# Editing an antibody Fv against a Vibrionaceae DUF7683 protein

The starting design is an antibody Fv set against an acidic face of a DUF7683 domain-containing protein from Vibrionaceae. All structures and outcomes here are model predictions, and none comes from an experiment.

Target, possibly one domain of the protein: MKVVVEAFDKESELLVFEIEIEKLHLDKIKQIAGLTEDDMNFLLSGAGGFDLSADQVKEIEMATSKAIYRLDCDFQLGTGA

Starting design: VH: QVQLQESGPGLVKPSETLSLTCTVSGFSVSGRNLHWVRQAPGKGLEWLGVITKHGDAYYNTPFTSRLTISVDTSKNQFSLKLSSVTAADTAVYYCARGHMSALNHWGQGTLVTVSS VL: EIVLTQSPDFQSVTPKEKVTITCRASQSIKKNLHWYQQKPDQSPKLLIKHTSELMSGIPSRFSGSGSGTDFTLTINSLEAEDAATYYCQQFRRVNFTFGQGTKLEIK

Here is the predicted structure of the unmutated complex.
Amino acid sequence: MKVVVEAFDKESELLVFEIEIEKLHLDKIKQIAGLTEDDMNFLLSGAGGFDLSADQVKEIEMATSKAIYRLDCDFQLGTGA
Amino acid sequence: QVQLQESGPGLVKPSETLSLTCTVSGFSVSGRNLHWVRQAPGKGLEWLGVITKHGDAYYNTPFTSRLTISVDTSKNQFSLKLSSVTAADTAVYYCARGHMSALNHWGQGTLVTVSS
Amino acid sequence: EIVLTQSPDFQSVTPKEKVTITCRASQSIKKNLHWYQQKPDQSPKLLIKHTSELMSGIPSRFSGSGSGTDFTLTINSLEAEDAATYYCQQFRRVNFTFGQGTKLEIK
């Protein structure tokens, strides 16, 4: 199970892309998203995710050196297969 | 335009199964978080459960043994079954589409009465 | 389970007054709270997401604030059409829960 940033189009509300968060970045992502150990366990269970603000997404971009943020999307930290 | 509409019997006998269908238009049920919420007469909102964009269902704890939420993509519908009903299950039942954590599109609601 | 307790349960209000509704969580939910408006005989409508983000088409007289366990919905100059029941909803964890509701009526 992998941790992803899910991008949803604001108008259609459909998932348009995902960005995998590599294991080496997980501690920083936990800090950026403000997650406790309990929150991380919930995330990794696959039962749900955590909505991200635009600022949190931009911090994740900086931490991972990946292009993620788009003005026309809403973002969630989630899991994938 | 996004629309959701609940349908099913308005009267169900105690101990039987309450069965509702949500028919949607303006979008596909595929890839969506689809919820059921109910409201007993004169009472507040109670979240029942969700079938997620990945096809996994999660139910509010008191309903885990009695509740099934499913999706039928070929009919563009999703459904609720609640077994072993009592008078306490009398409520207006709403279907809703979620965007991430928010319930931003709701059906009109349908009253289901559990009575002998 | 995260319990949300709203205050007051009911308030009779005069147009143009400032109205404040509170929602208190039994444990921290940070900013993971939505507000819904339900007018009589209607379905709920999402009003504010993530504590303070007004949905498109919602009048600017509505605002939301808070963090942790204490949250507030404010209507700065009440209008007659704002007579409704208001619900907070937490989304920190599955088993999403709603507050018991706050009913506003016009005097």

Numbering runs sequentially along each chain. Binder residues are marked VH or VL, and all others are the target's.

In CDR-H3, VH Arg97 and VH Asn104 meet Glu13, VH His99 hydrogen-bonds to Asp74, and VH Ser101 to Asp51. VH Met100 lies against Phe8, Asp51, Asp74, Phe75 and Gln76. CDR-H1 reaches Ser12 and Leu14, while CDR-H2 extends to Glu6, Gly46 and Ala47. VL contributes salt bridges to Asp39 and Asp74.

Each step edits the template, meaning the best design so far.

## Step 1: VH S30T, VL H50R, VL F91N

We need a binder at least as good as the template. Does VH S30T with VL H50R and VL F91N clear that bar?

Result: No, it is predicted to fall far short. In the template, VL His50 (CDR-L2) hydrogen-bonds to Asp51 and VL Phe91 (CDR-L3) rests against it, while VH Ser30 (CDR-H1) has no lasting contact. The variant cannot be placed reliably, and no single edit can be blamed.

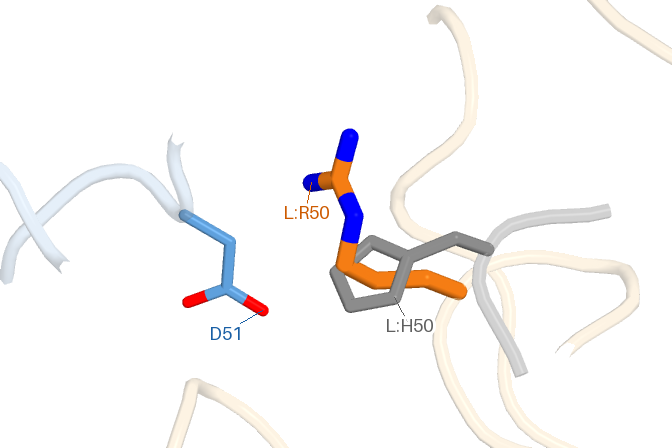
VL H50R beside Asp51, with the old side chain gray, the new one orange and the target's residues blue. Here and below, any dashes link polar atoms that lie close in one sampled model; the text counts only contacts that most of the models share.

## Step 2: VH M100T

How would VH M100T, in CDR-H3, change engagement with the target?

Result: It greatly weakens predicted engagement, leaving no dependable pose. Threonine is short and branched, so it probably cannot span the surface that methionine covers between Phe8, Asp51 and Gln76.

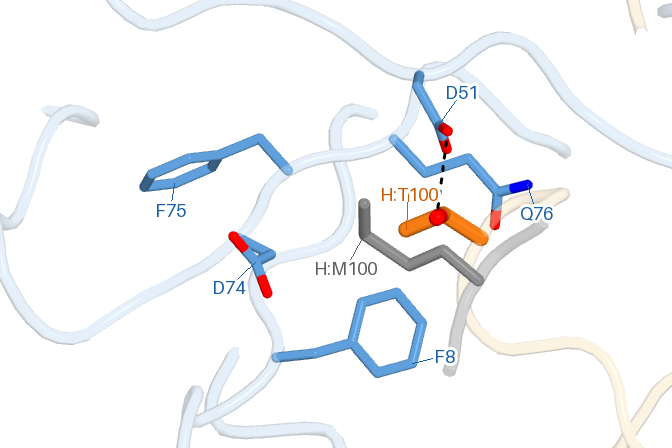
VH M100T with Phe8, Asp51, Asp74, Phe75 and Gln76.

## Step 3: VH R97H, VL V94Y

Does binding get worse or better with VH R97H and VL V94Y?

Result: Worse, the prediction says. Histidine at VH 97 trades the salt bridge to Glu13 for a hydrogen bond and packing. In CDR-L3, VL Tyr94 lies against Ala47 and Gly48, whereas valine touches Phe42, and VL Phe91 leaves Asp51. Either the lost charge pair or the added bulk could be responsible.

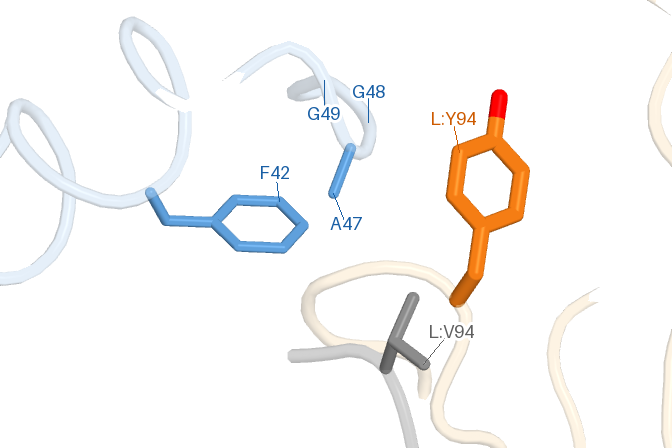
VL V94Y with Phe42, Ala47, Gly48 and Gly49.

## Step 4: VH M100D

Does the VH M100D variant measure up to the template?

Result: No, its computed binding is far poorer, and its placement is uncertain. Aspartate gives up methionine's long nonpolar chain and would bring a negative charge near Asp51 and Asp74, which plausibly repel it.

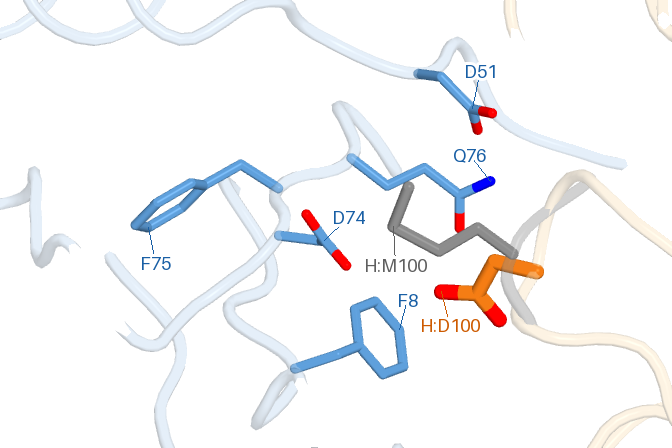
VH M100D laid onto the earlier design's pose, with Phe8, Asp51, Asp74, Phe75 and Gln76.

## Step 5: VH R32Y, VH D56I, VL R92Y

What do VH R32Y, VH D56I and VL R92Y do to engagement?

Result: They strengthen it in the model, and this variant becomes the template. VH Tyr32 (CDR-H1) keeps arginine's hydrogen bond to the Ser12 backbone and its contact with Leu14, and adds packing against Glu13. VL Tyr92 (CDR-L3) stays on Phe50 and replaces the Asp39 salt bridge with a hydrogen bond. VH 56 (CDR-H2) has no persistent contact before or after, though shedding a negative charge may suit an acidic target.

Elsewhere, VH Tyr58 and VH Arg97 gain hydrogen bonds to the backbones of Ala47 and Ser12 respectively, while VH Lys53 leaves Phe8 and VL Phe91 leaves Asp51. The credit belongs to the edits as a group.

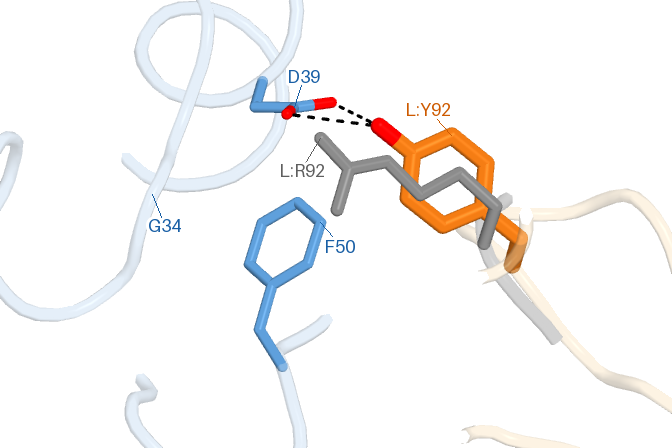
VL R92Y with Gly34, Asp39 and Phe50.

## Step 6: VH M100R, VL R93T

Is binding better or worse with VH M100R and VL R93T?

Result: Far worse, by prediction, with no trustworthy pose. Besides replacing the methionine, the variant removes VL Arg93 (CDR-L3), which pairs with Asp39 and lies along Asp38, Phe42 and Phe50. Threonine has neither its charge nor its reach, but either edit could explain the drop.

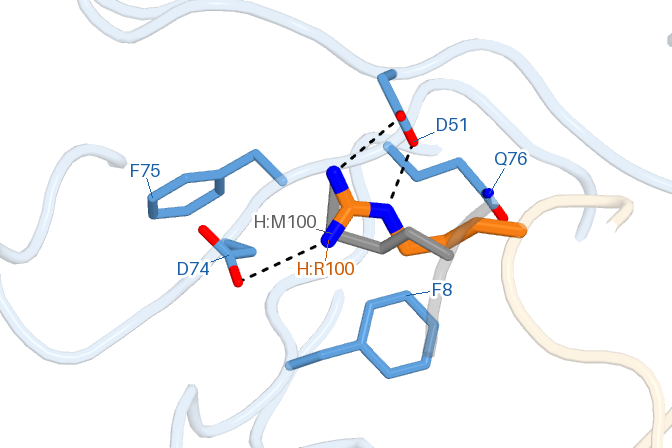
VH M100R with Phe8, Asp51, Asp74, Phe75 and Gln76.

## Step 7: VH M100R, VL N32R, VL Y92N

Can a design carrying VH M100R, VL N32R and VL Y92N match the template?

Result: No, it is expected to miss by a wide margin. VH Arg100 forms salt bridges with Asp51 and Asp74 but loses Phe75. In CDR-L1, VL Arg32 reaches Asp39 and Phe50, where asparagine only grazes Asp51. VL Asn92 gives up tyrosine's contacts and merely brushes Asp39 and Phe42. The Fv shifts, taking VH Tyr32 off Ser12, Glu13 and Leu14, and the new charge pairs apparently do not compensate.

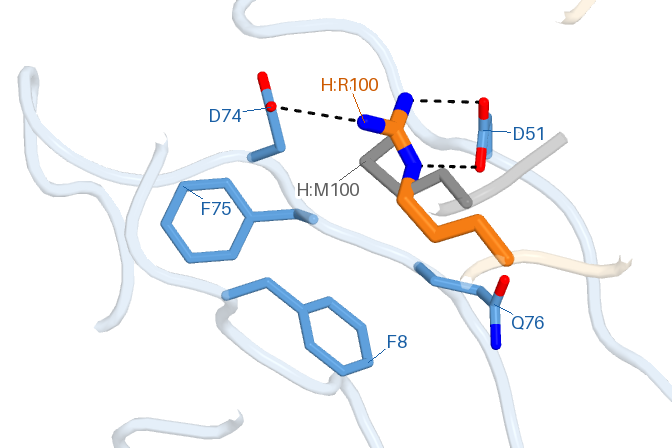
VH M100R among Phe8, Asp51, Asp74, Phe75 and Gln76.

## Step 8: VH Y32F, VH M100R, VL R93N

How does engagement respond to VH Y32F, VH M100R and VL R93N?

Result: Modelled engagement weakens sharply. The edits remove the hydroxyl at VH 32, the methionine beside Phe8 and the charge that pairs with Asp39. No reliable structure emerges to show which loss matters.

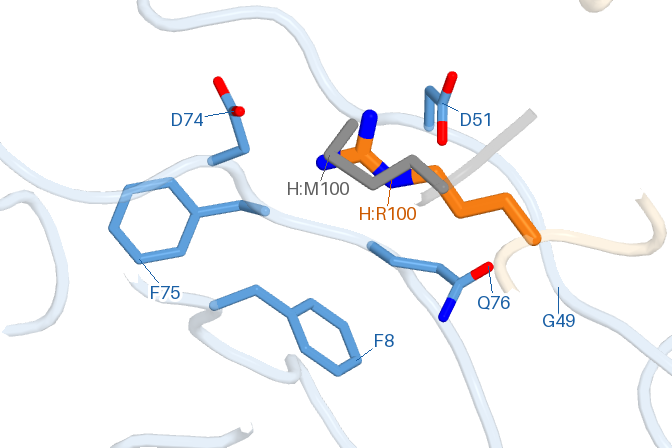
VH M100R with Phe8, Gly49, Asp51, Asp74, Phe75 and Gln76.

## Step 9: VH Y32N, VH K53Y, VH R97K

Which way does binding go with VH Y32N, VH K53Y and VH R97K?

Result: It is predicted to get worse. VH Asn32 loses tyrosine's hold on the Ser12 to Leu14 loop. VH Tyr53 (CDR-H2) exchanges the Glu6 salt bridge for hydrogen bonds to Glu6 and the Thr79 backbone. VH Lys97 still pairs with Glu13 but drops the bond to Ser12. A looser grip on that loop is one plausible cause.

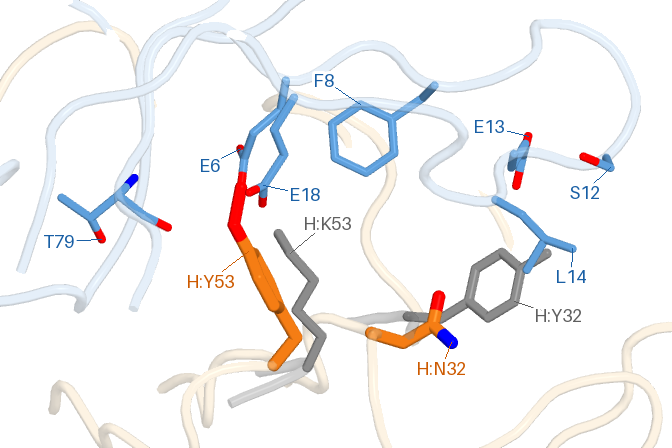
VH K53Y and VH Y32N with target residues including Glu6, Ser12, Glu13, Leu14 and Thr79.

## Step 10: VL F91Y

Is the VL F91Y variant at least as good as the template?

Result: Yes, it surpasses it in predicted binding and becomes the new template. The edit adds a hydroxyl to a CDR-L3 ring. Neither ring touches the target consistently here, so the contacts do not explain the gain.

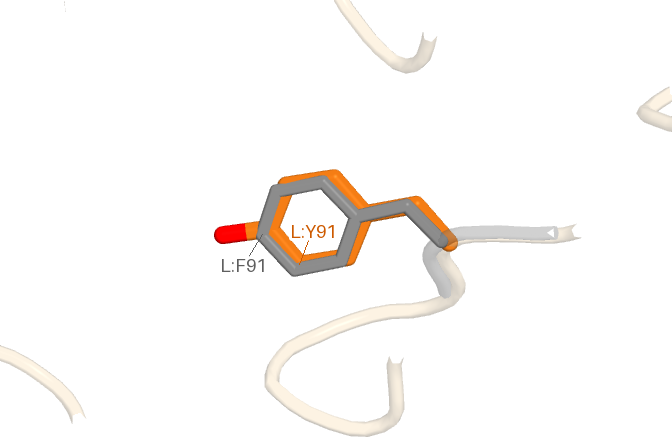
VL F91Y, with no target residue near enough to draw.

## Step 11: VH Y32F, VH H99Y, VL R93T

How would VH Y32F, VH H99Y and VL R93T alter engagement?

Result: They weaken it greatly in the model. VH Tyr99 preserves histidine's contacts with Phe8, Glu13 and Asp74, but VH Phe32 keeps only Leu14, and VL Thr93 lets go of Phe50 and the Asp39 helix. The Fv moves, bringing VH Ile56 onto Gly46 and Ala47 and breaking the bond from VL His50 to Asp51. Losing VL Arg93 may release an anchor, though that edit is not isolated.

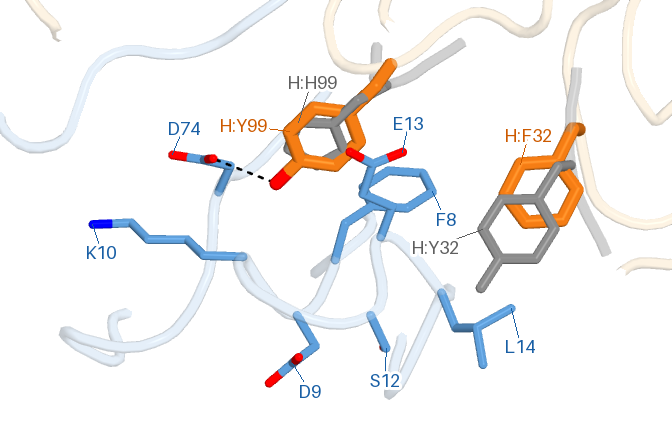
VH H99Y and VH Y32F with target residues including Phe8, Ser12, Glu13, Leu14 and Asp74.

## Step 12: VH Y58T, VL H50D

Can you tell whether binding improves or declines with VH Y58T and VL H50D?

Result: It declines, as computed. In CDR-H2, VH Thr58 loses tyrosine's packing and hydrogen bond at Ala47. VL Asp50 puts a negative charge beside Asp51, where histidine offers a hydrogen bond. Both the lost contact and the repulsion may contribute.

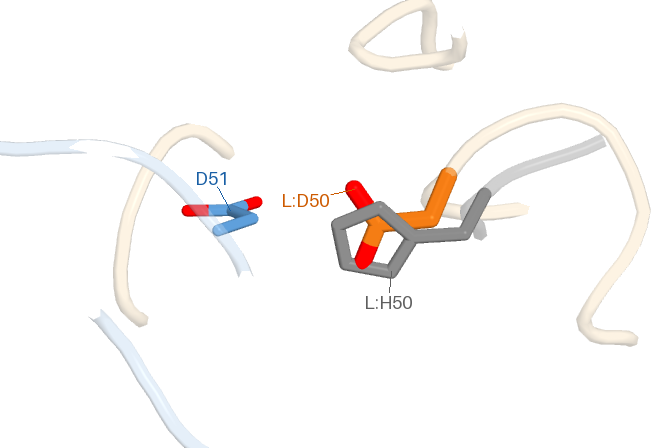
VL H50D beside Asp51.

## Step 13: VH M100R

Does VH M100R on its own clear the bar set by the template?

Result: No, predicted binding falls far below it. Arginine pairs with Asp51 and Asp74 and still touches Phe8 and Gln76, but loses Phe75. The Fv settles differently, gaining contacts at Gly46 while VH Tyr32 leaves Ser12 and Glu13. The longer, charged side chain seems to fit only by displacing the rest of the interface.

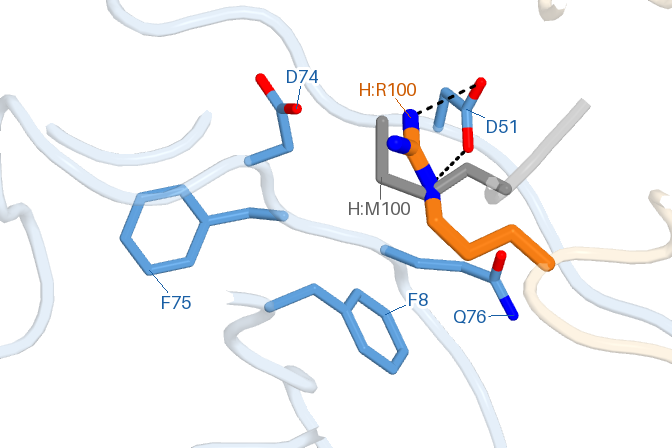
VH M100R beside Phe8, Asp51, Asp74, Phe75 and Gln76.

## Step 14: VH Y32F, VH M100H

What happens to engagement with VH Y32F and VH M100H?

Result: It is predicted to weaken severely. VH His100 touches Phe8 and Gln76 and hydrogen-bonds to Asp51, but misses Asp74 and Phe75. In the altered pose, VH Phe32 only skims Phe8, and VH Arg97 loses Ser12 and Glu13. A rigid polar ring probably cannot follow this surface as methionine does.

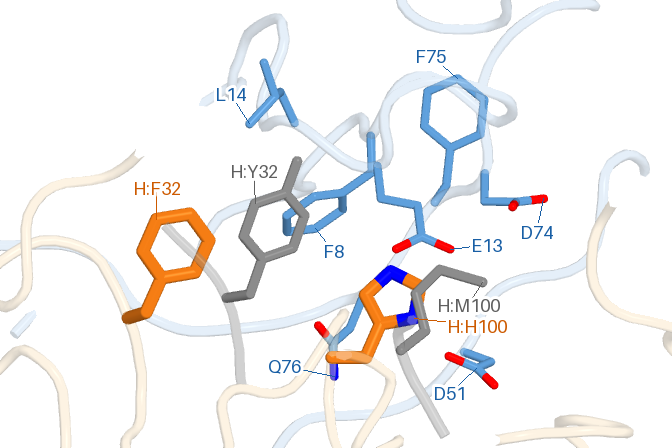
VH M100H and VH Y32F with Phe8, Glu13, Leu14, Asp51, Asp74, Phe75 and Gln76.

## Step 15: VH Y32F, VH Y58M

Does binding get worse or better with VH Y32F and VH Y58M?

Result: Better, according to the prediction, and both edits enter the template. VH Phe32 loses the Ser12 hydrogen bond but stays against Glu13 and Leu14. VH Met58 gives up the bond to the Ala47 backbone, keeps the packing there and reaches Phe42, which VL Val94 vacates. Nonpolar fit may outweigh the lost bonds, although the two edits' shares are unknown.

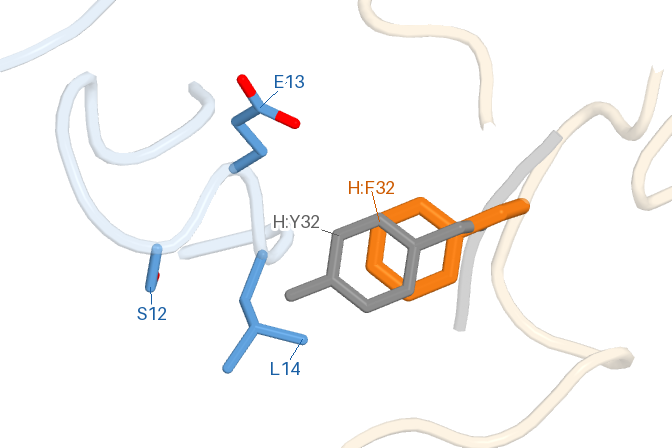
VH Y32F with Ser12, Glu13 and Leu14.

## Step 16: VH N104H

Does VH N104H, in CDR-H3, at least equal the template?

Result: No, its modelled binding falls short. Like asparagine, histidine touches and hydrogen-bonds to Glu13, yet VH Met100 loses contact with Phe8. The larger ring may nudge the loop.

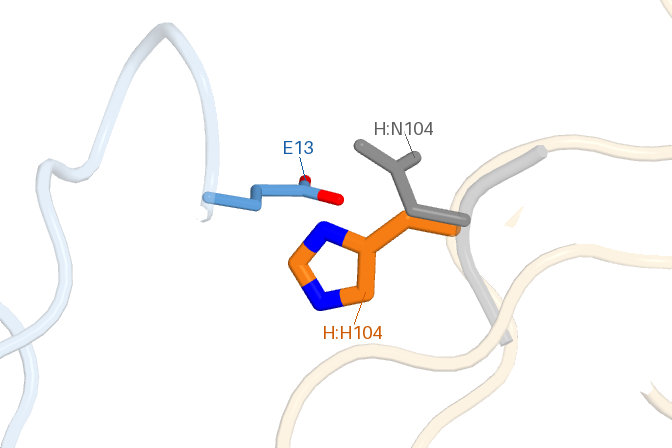
VH N104H beside Glu13.

## Step 17: VL K49R

How would the framework edit VL K49R change engagement?

Result: It leaves predicted engagement about the same, and the template keeps lysine. Either side chain forms the salt bridge to Asp74, suggesting that the charge is what counts. Some CDR-H3 contacts lapse without evident cost, including VH Met100 with Phe8, so that loss alone is unlikely to explain step 16.

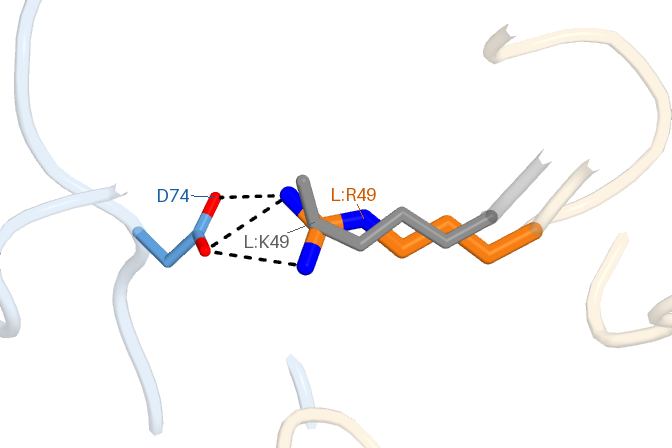
VL K49R beside Asp74.

## Step 18: VH M100R

With VH Phe32 and VH Met58 in place, is binding better or worse with VH M100R?

Result: Far worse in the prediction, and the Fv has no well-defined placement. The edits elsewhere apparently do not make up for methionine's fit against Phe8 and the Asp74 to Gln76 strand.

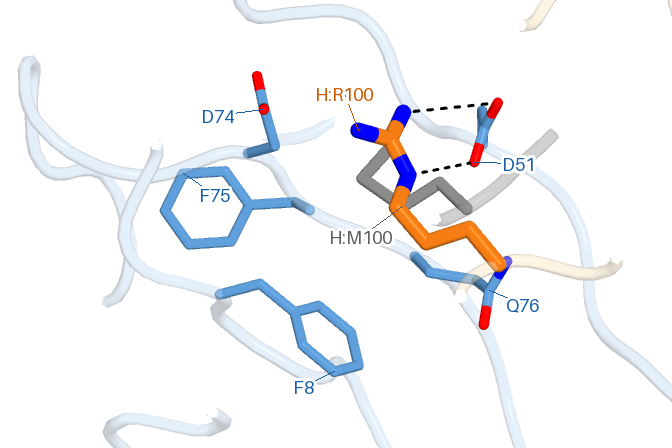
VH M100R with Phe8, Asp51, Asp74, Phe75 and Gln76.

## The final design

The best design is the template from step 15. It carries VH R32F, VH D56I, VH Y58M, VL F91Y and VL R92Y. Its predicted binding is far better than the start's, and its interface is modelled with confidence.

Final design: VH: QVQLQESGPGLVKPSETLSLTCTVSGFSVSGFNLHWVRQAPGKGLEWLGVITKHGIAMYNTPFTSRLTISVDTSKNQFSLKLSSVTAADTAVYYCARGHMSALNHWGQGTLVTVSS VL: EIVLTQSPDFQSVTPKEKVTITCRASQSIKKNLHWYQQKPDQSPKLLIKHTSELMSGIPSRFSGSGSGTDFTLTINSLEAEDAATYYCQQYYRVNFTFGQGTKLEIK

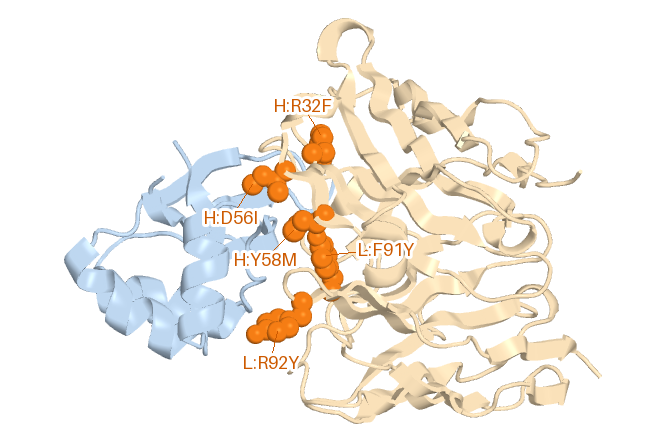
The whole final complex, with the target pale blue, the binder pale orange and side chains that differ from the start as orange spheres.

## What does this target want from a binder?

Most clearly, the predictions favor methionine at VH 100, a flexible, uncharged side chain lying across Phe8, Asp51 and the Asp74 to Gln76 strand. Threonine, aspartate and arginine each fare far worse alone, as does histidine alongside another edit.

Around it, they favor positive charges and hydrogen-bond partners for the target's acids. VH Arg97 and VH Asn104 serve Glu13, VH Lys53 serves Glu6, VL His50 and VH Ser101 serve Asp51, and VL Arg93 serves Asp39. Asp74 takes VH His99 and either lysine or arginine at VL 49. Among these positions, only VH 104 and VL 49 are edited alone.

At the edges, the favored design has aromatic or nonpolar side chains: VH Phe32 on Glu13 and Leu14, VH Ile56 on Gly46 and Ala47, VH Met58 on Phe42 and Ala47, and VL Tyr92 on Asp39 and Phe50. These arrive in groups, whereas VL Tyr91 helps by itself for no visible reason.

The predictions argue against replacing VH Met100, even to gain salt bridges, and against histidine at VH 104. More tentatively, they disfavor an acid facing Asp51 and short side chains at VH 32, VH 58 or VL 93.